# Reading an antibody interface on a 2Fe-2S ferredoxin

The target is a 2Fe-2S ferredoxin-type domain-containing protein from Pseudomonadota, possibly a single domain of it. The site spans several strands and neighboring loops, and mixes hydrophobic side chains with charges of both signs.

Target sequence: MPSVIFIEAGGTHHTVEVAVGQSLMQAALDNSIPGILGDCGGSCACATCHAYLDPEWGQHLPAVTENEQGLLEVVTDPNEDSRLTCQVVMTPELEGLIVRLPRSQG

Starting antibody Fv: VH: EVQLVQSGAEVKKPGSSVKVSCKASGYTFTKHYMHWVRQAPGQGLEWIGEISPSKGTTKYNQKFKDRATLTVDKSTSTAYMELSSLRSEDTAVYYCAREFTSTSGYILDVWGQGTLVTVSS VL: DIQMTQSPSSVSASVGDRVTITCKASQSIYNFFAWYQQKPGKSPKLLIYKGGTLQSGVPSRFSDSGSGTDFTLTISSLQPEDFATYFCQQLIAEPLTFGGGTKVEIK

The predicted pose of the binder on its target:
Amino acid sequence: MPSVIFIEAGGTHHTVEVAVGQSLMQAALDNSIPGILGDCGGSCACATCHAYLDPEWGQHLPAVTENEQGLLEVVTDPNEDSRLTCQVVMTPELEGLIVRLPRSQG
Amino acid sequence: EVQLVQSGAEVKKPGSSVKVSCKASGYTFTKHYMHWVRQAPGQGLEWIGEISPSKGTTKYNQKFKDRATLTVDKSTSTAYMELSSLRSEDTAVYYCAREFTSTSGYILDVWGQGTLVTVSS
Amino acid sequence: DIQMTQSPSSVSASVGDRVTITCKASQSIYNFFAWYQQKPGKSPKLLIYKGGTLQSGVPSRFSDSGSGTDFTLTISSLQPEDFATYFCQQLIAEPLTFGGGTKVEIK
Repeated sequence: MPSVIFIEAGGTHHTVEVAVGQSLMQAALDNSIPGILGDCGGSCACATCHAYLDPEWGQHLPAVTENEQGLLEVVTDPNEDSRLTCQVVMTPELEGLIVRLPRSQG
Repeated sequence: EVQLVQSGAEVKKPGSSVKVSCKASGYTFTKHYMHWVRQAPGQGLEWIGEISPSKGTTKYNQKFKDRATLTVDKSTSTAYMELSSLRSEDTAVYYCAREFTSTSGYILDVWGQGTLVTVSS
Repeated sequence: DIQMTQSPSSVSASVGDRVTITCKASQSIYNFFAWYQQKPGKSPKLLIYKGGTLQSGVPSRFSDSGSGTDFTLTISSLQPEDFATYFCQQLIAEPLTFGGGTKVEIK
């Protein structure tokens, strides 16, 4: 089972096994990772699952939809690596993905 | 091009305060945290703190928490660091540094030229 | 706080030599570290971060290696312009912490 590394803004990191087909948001919630709230349940209607994803995996990440792009404009502390983790589904190619959590969700 | 230009050198007496400015240009000021780092003569680098230019929120190294104040002026793209109750051991070059936006979060990719603050009687 | 212990404190080498600088973190920082170059009287300049990503304009003779707690910066063929002090930094946690520096002197 592939794994990802969630890093809290304060430096605490978590290596999490993520089933292929599971969203990164759900994996974080299932493992009680602080800093992702997951209010949207995967509907892309919330900005509380924001994280920074390592651009080294960029070619393996799903394209940002217009809906996600619109929500990314209102997340806290957005940057070029910002994604909504509910929109990122695990694949084998994302093995070792680094997911850094923002300093806050709001 | 991306630049951070700091105010000039300061000579201060013990017990006084100094305020160093750092004017940013060449990028969107509100999209990058600003950090302050100092270097005493012949010494290594010591982190003072950080500020979000968009929100004004700050975090400080505990060593400086009671004496350092970080602020920004978004209208001029300028960050400020004020250090109060100066002592001789505060003599150092003070740098502002821009956080590079990445998953690593704490890369300091652009530095100001530095401001020498000398504290002497 | 994560302590960064850097060695050696100085090294003298000739143009063309291979120079290796080491840094140890007091706890695992995975591959989240950076190296800075500081020439006398100048501000630090980012060289490499995150296990081999060179900052724009940095020559390919600079490389790094390591993960976990032990990291190295290597200059494969020392040039006269590489005379400087080099600092490591951990990227993972606040407070930000730096190694004590390594002064590279050209013989």

Every structure and outcome here is a computational prediction, and none comes from an assay.

Antibody residues carry H: for the heavy chain or L: for the light chain, and target residues have no prefix. Numbering runs sequentially along each chain, not by an antibody scheme. Each mutant is built on and compared with the parent, the best design so far.

## The heavy-chain loops near Asp77 and Arg100

Q: In CDR-H1, H:Tyr33 hydrogen-bonds to Asp77 and lies against both Asp77 and Arg103. What does H:Tyr33→Asn do?

A: It is predicted to weaken binding greatly, and the parent stays. No reliable complex emerges, so there are no new contacts to inspect. Asparagine can form hydrogen bonds, but probably lacks the reach and broad face that let tyrosine engage both target residues.

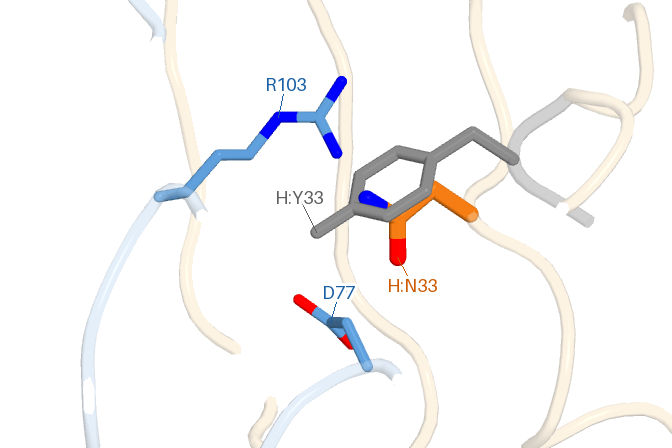
H:Tyr33→Asn beside Asp77 and Arg103, with the old side chain in gray, the new one in orange and target residues in blue. The close-ups each come from a single predicted structure, whose polar contacts are dashed; the text counts only contacts that most of the models share.

Q: H:Ser54 in CDR-H2 only grazes Asp77, and H:Ser104 in CDR-H3 only grazes Arg100. How does H:Ser54→Ile/H:Ser104→Glu fare?

A: This mutant scores far below the parent and is dropped. Its placement on the target is uncertain. Either larger side chain might crowd a space that suits serine, even though glutamate could in principle pair with arginine, but their effects cannot be separated.

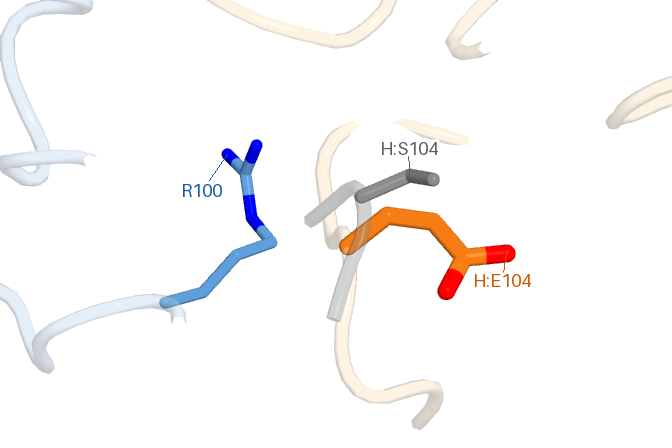
H:Ser104→Glu, shown with the target's Arg100.

## The strand surface around Ile7 and Ile98

Q: In CDR-L3, L:Ile92 rests on Ile7 while its backbone hydrogen-bonds to Arg100. What follows from L:Ile92→Lys?

A: The modelled interface deteriorates sharply, so isoleucine stays. There is no trustworthy pose to examine. A plausible reason is that lysine brings a positive charge next to both a hydrophobic side chain and a positive arginine.

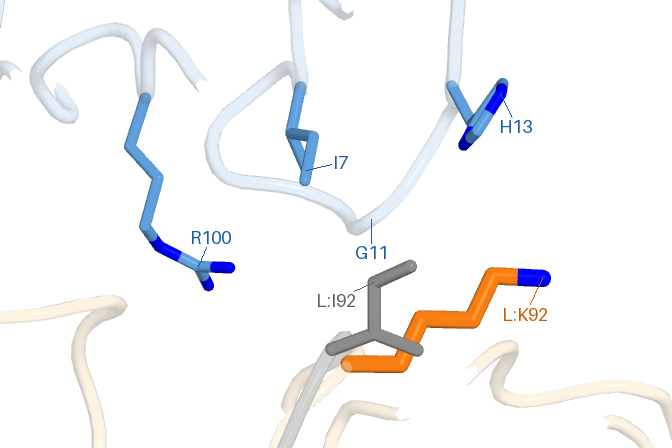
L:Ile92→Lys among Ile7, Gly11, His13 and Arg100.

Q: H:Thr103 in CDR-H3 sits against Leu53 and Asp54. What happens with H:Thr103→Val, which trades a hydroxyl for a methyl group?

A: The mutation is computed to be favorable and enters the parent. Valine keeps both contacts, also reaches Tyr52 and Ile98, and hydrogen-bonds through its backbone to Arg100. Nearby, H:Thr101 settles against Tyr52. A nonpolar group of nearly the same shape seems better suited to this largely hydrophobic patch.

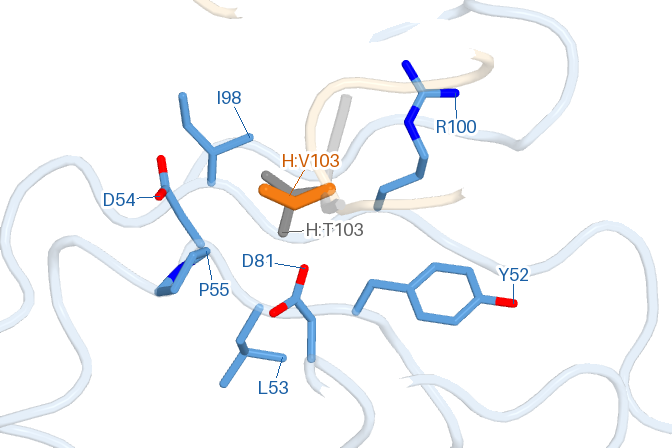
H:Thr103→Val with surrounding target residues, including Tyr52, Leu53, Asp54, Ile98 and Arg100.

Q: L:Tyr30 in CDR-L1 lies on Ile5 and His13, and also hydrogen-bonds to His13. What is the effect of L:Tyr30→Phe?

A: It is predicted to strengthen binding and is carried forward. The ring still touches both residues, while the hydrogen bond is gone. A hydroxyl must shed water to enter an interface, and this one may not have repaid that cost, although the contacts alone do not explain the gain.

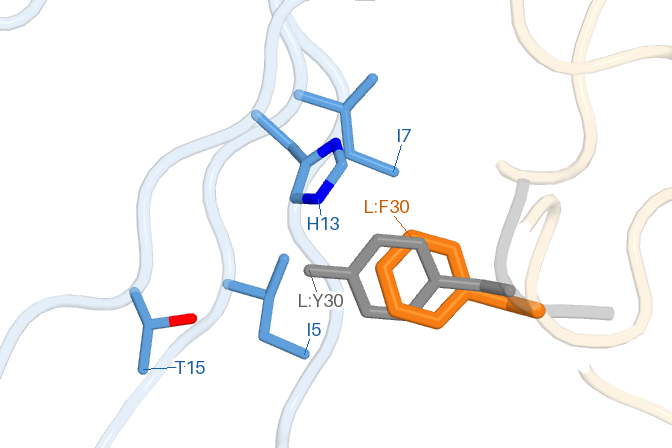
L:Tyr30→Phe beside Ile5, Ile7, His13 and Thr15.

## The target loops at Gly10, Glu80 and Arg103

Q: L:Glu94 in CDR-L3 forms a salt bridge with Arg103. How does L:Glu94→Tyr compare?

A: The modelled interface improves, and this mutant becomes the parent. Tyrosine hydrogen-bonds to Arg103 and leans on Gly10, with which it also makes a backbone-to-backbone hydrogen bond. H:Glu50 and H:Glu99 already pair with Arg103, so a third negative charge may be worth less than a residue that links two target loops.

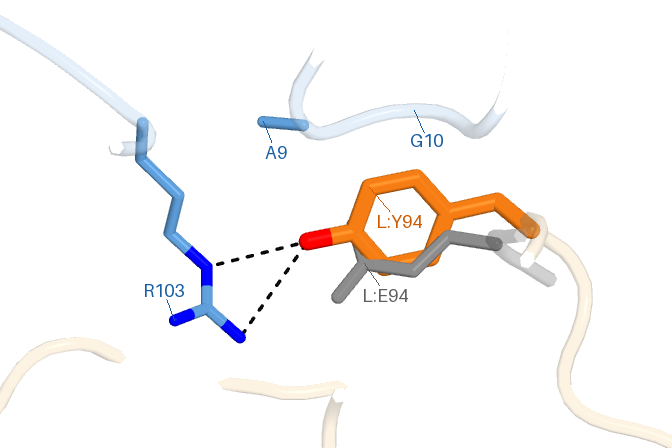
L:Glu94→Tyr with Ala9, Gly10 and Arg103.

Q: In CDR-H3, H:Thr101 touches Tyr52 and hydrogen-bonds through its backbone to Asn79, while H:Ser102 merely brushes Asn79, Asp81 and Arg100. What comes of H:Thr101→Asn/H:Ser102→Lys?

A: The pair scores above the parent, and both mutations are kept. H:Asn101 has only faint contact with Pro78 and Asn79, but H:Lys102 lies along Glu80 and their backbones hydrogen-bond.

Contacts shift along the loop. H:Ser104 now meets Tyr52 and Arg100, H:Tyr106 gains a hydrogen bond to Arg100, and H:Val103 leaves Tyr52, Leu53 and Asp54. The benefit may come from this reseating, perhaps helped by a positive charge near an acidic loop, but neither mutation can be credited alone.

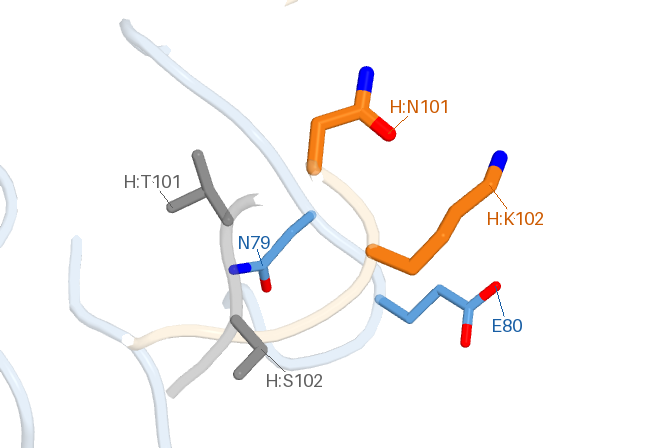
H:Thr101→Asn/H:Ser102→Lys near Asn79 and Glu80, with the old binder laid onto the new pose.

Q: L:Ala93 in CDR-L3 makes only glancing contact with Gly10 and Gly11. What does L:Ala93→Leu bring?

A: It is expected to hurt, and alanine remains. Leucine does press against Gly11, so added contact is no guarantee of a better design. Glycines offer mostly backbone, which may leave a bulky hydrophobic group with no pocket to fill.

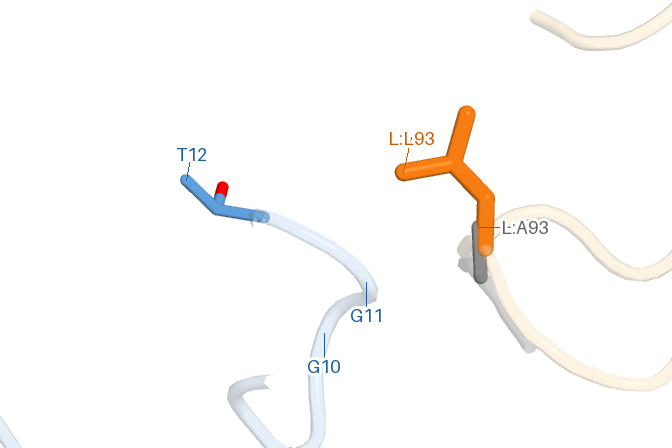
L:Ala93→Leu next to Gly10, Gly11 and Thr12.

Q: H:His35 in CDR-H1 scarcely reaches Arg103, and H:Lys102 has its packing and backbone bond with Glu80. Where does H:His35→Tyr/H:Lys102→Gln land?

A: It scores below the parent and is set aside. The new tyrosine hydrogen-bonds to Arg103, while glutamine keeps the backbone bond to Glu80 but loses the packing. The cost could lie in removing lysine from an acidic neighborhood, in crowding the space around Arg103, or in both.

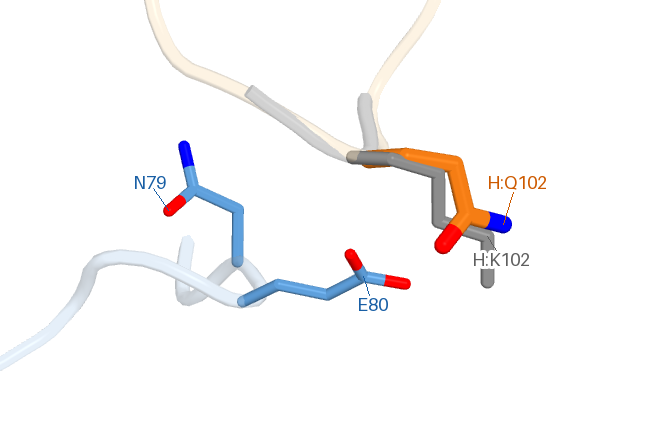
H:Lys102→Gln beside Asn79 and Glu80.

## The residues around Arg100 and Arg103

Q: The backbones of L:Leu91 and L:Ile92 in CDR-L3 both hydrogen-bond to Arg100, and L:Ile92 also touches Ile7. What results from L:Leu91→Lys/L:Ile92→Leu?

A: The combination is computed to be unfavorable and is not kept. Both backbone bonds survive, and L:Leu92 touches Ile7 and Gly11. Elsewhere, H:Tyr106 loses its hydrogen bond to Arg100, and L:Phe30 loses a contact it has acquired with Ile98. A positive charge near Arg100 is a reasonable suspect, though the altered branching at L:92 may also matter.

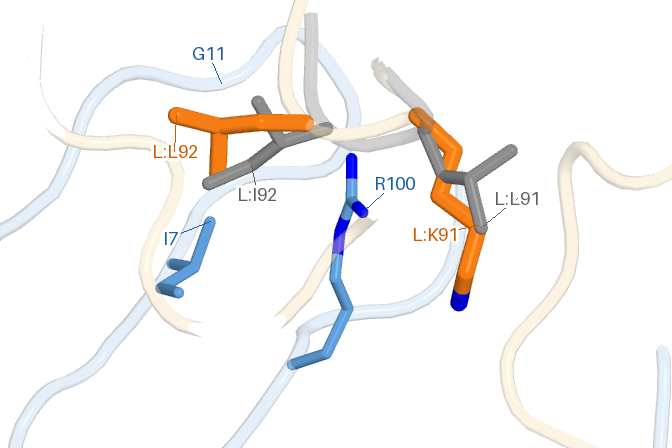
L:Leu91→Lys/L:Ile92→Leu with Ile7, Gly11 and Arg100.

Q: H:Tyr33 still hydrogen-bonds to Asp77 and rests against Asp77 and Arg103. How does H:Tyr33→Arg perform?

A: A large weakening of binding is predicted, and the parent is unchanged. The antibody can no longer be placed with confidence. Arginine might pair with Asp77, but it would also put a flexible, positive side chain beside Arg103, where an aromatic ring probably fits better.

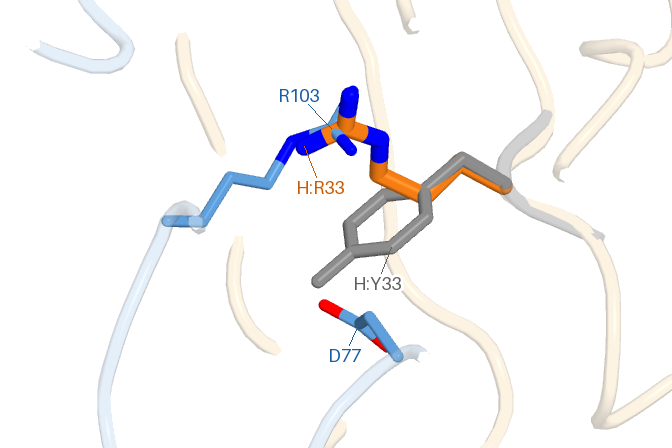
H:Tyr33→Arg near Asp77 and Arg103, with the mutant laid onto the parent's pose.

Q: L:Phe30 now contacts Ile5, Ile7, His13 and Ile98, while L:Ile92 touches Ile7 and bonds through its backbone to Arg100. What about L:Phe30→Tyr/L:Ile92→Asn?

A: The modelled interface deteriorates, so neither mutation is adopted. Tyrosine loses the His13 contact. Asparagine keeps the backbone bond and adds another hydrogen bond to Arg100, but leaves Ile7, and H:Ser104 and H:Tyr106 stop packing against Arg100. Both mutations add polarity over a hydrophobic surface, a likely cost that agrees with the earlier preference for phenylalanine.

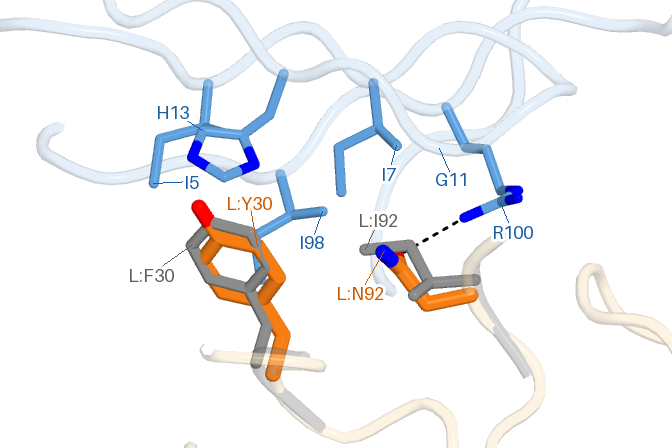
L:Phe30→Tyr/L:Ile92→Asn among Ile5, Ile7, Gly11, His13, Ile98 and Arg100.

Q: L:Leu91 has a backbone hydrogen bond to Arg100, and L:Ala93 skims Gly10 and Gly11. What does L:Leu91→Thr/L:Ala93→Ser do?

A: It scores about level with the parent, which is retained. Threonine has only marginal contact with Arg100, but serine hydrogen-bonds to the Gly10 backbone, and L:Lys50 in CDR-L2 gains a salt bridge with Asp54. The gains and the loss may simply cancel.

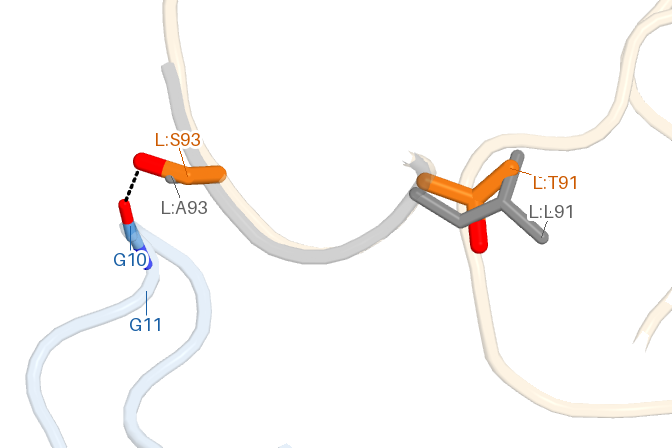
L:Leu91→Thr/L:Ala93→Ser, shown with Gly10 and Gly11.

Q: L:Ile92 contacts Ile7 and offers its backbone to Arg100. What happens when L:Ile92→Val shortens it by one carbon?

A: Predicted binding is essentially unchanged, and the parent keeps isoleucine. Valine preserves the backbone bond but no longer packs against Ile7. H:Ser104 and H:Tyr106 also lose their packing with Arg100, and H:Tyr106 its hydrogen bond to it. These losses cost little here, so similar ones probably do not explain the earlier setbacks by themselves. Staying nonpolar at L:92 may matter more than reaching Ile7.

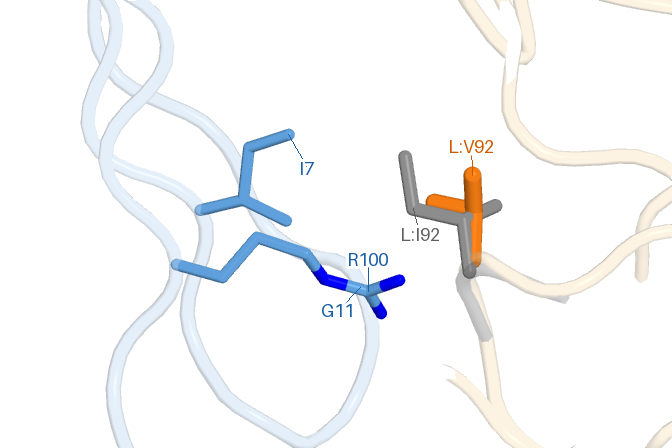
L:Ile92→Val beside Ile7, Gly11 and Arg100.

## The charged residues Asp54, Asp77 and Arg103

Q: H:Glu99 in CDR-H3 forms a salt bridge with Arg103, and L:Asn31 in CDR-L1 hydrogen-bonds to Asp54. How does H:Glu99→Thr/L:Asn31→Met fare?

A: It is expected to hurt severely and is discarded. No dependable structure of the complex results. Threonine cannot supply the salt bridge, and methionine is a poor partner for aspartate. Losing the charge pair is a plausible cause, but neither mutation is tested alone.

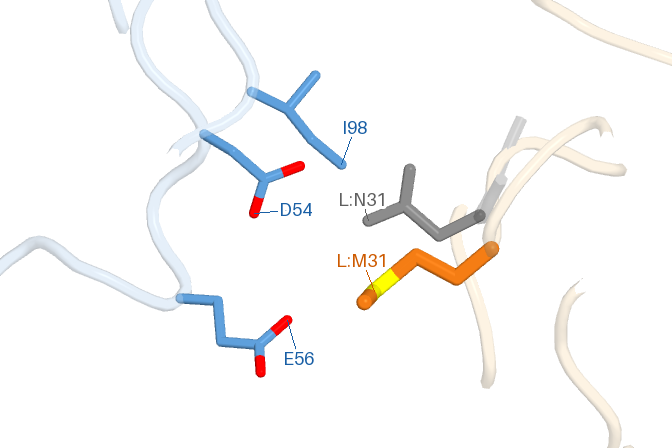
L:Asn31→Met near Asp54, Glu56 and Ile98, with the mutant laid onto the parent's pose.

Q: H:Tyr33 lies against Arg103 and Asp77, hydrogen-bonding to the latter. What is the effect of H:Tyr33→Asp?

A: It is computed to be strongly unfavorable, and tyrosine stays. The mutant has no convincing pose. Aspartate could repel Asp77, but neutral, positive and negative replacements all fare badly here, so the loss of tyrosine's ring and hydroxyl is the likelier common cause.

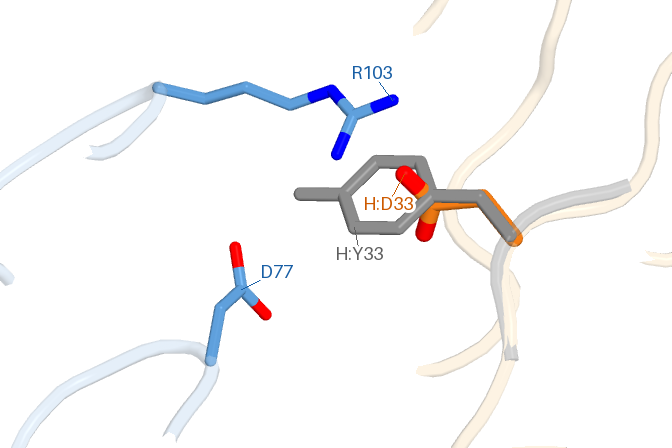
H:Tyr33→Asp near Asp77 and Arg103, with the mutant laid onto the parent's pose.

## The whole interface

The best design carries H:Thr101→Asn/H:Ser102→Lys/H:Thr103→Val/L:Tyr30→Phe/L:Glu94→Tyr. It scores far above the starting antibody, and its interface is predicted with confidence.

Its sequence: VH: EVQLVQSGAEVKKPGSSVKVSCKASGYTFTKHYMHWVRQAPGQGLEWIGEISPSKGTTKYNQKFKDRATLTVDKSTSTAYMELSSLRSEDTAVYYCAREFNKVSGYILDVWGQGTLVTVSS VL: DIQMTQSPSSVSASVGDRVTITCKASQSIFNFFAWYQQKPGKSPKLLIYKGGTLQSGVPSRFSDSGSGTDFTLTISSLQPEDFATYFCQQLIAYPLTFGGGTKVEIK

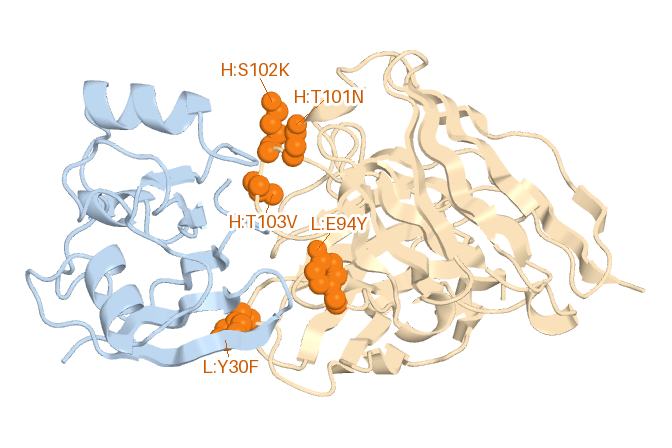
The final complex, with the target in pale blue, the binder in pale orange and side chains that differ from the start as orange spheres.

The predictions favor a binder that surrounds Arg103 with acids and aromatic rings. H:Glu50 and H:Glu99 supply the salt bridges, while H:Tyr33, H:Tyr106 and L:Tyr94 add packing or hydrogen bonds. H:Tyr33, which also holds Asp77, tolerates none of the replacements tried, and at L:94 tyrosine is preferred to another acid.

Over Ile5, Ile7 and Ile98, the models favor nonpolar side chains: phenylalanine at L:30, alongside the unvaried L:Phe32, and isoleucine or valine at L:92. In CDR-H3 they favor valine at H:103 and the pair H:Asn101 and H:Lys102, with the lysine's backbone meeting that of Glu80.

They argue against bulk at L:93 beside the glycines, and against lysine where the CDR-L3 backbone meets Arg100. On the evidence of paired mutations only, it also looks best to avoid enlarging H:Ser54 and H:Ser104, replacing H:His35 and H:Lys102, or stripping away the polar contacts of H:Glu99 and L:Asn31.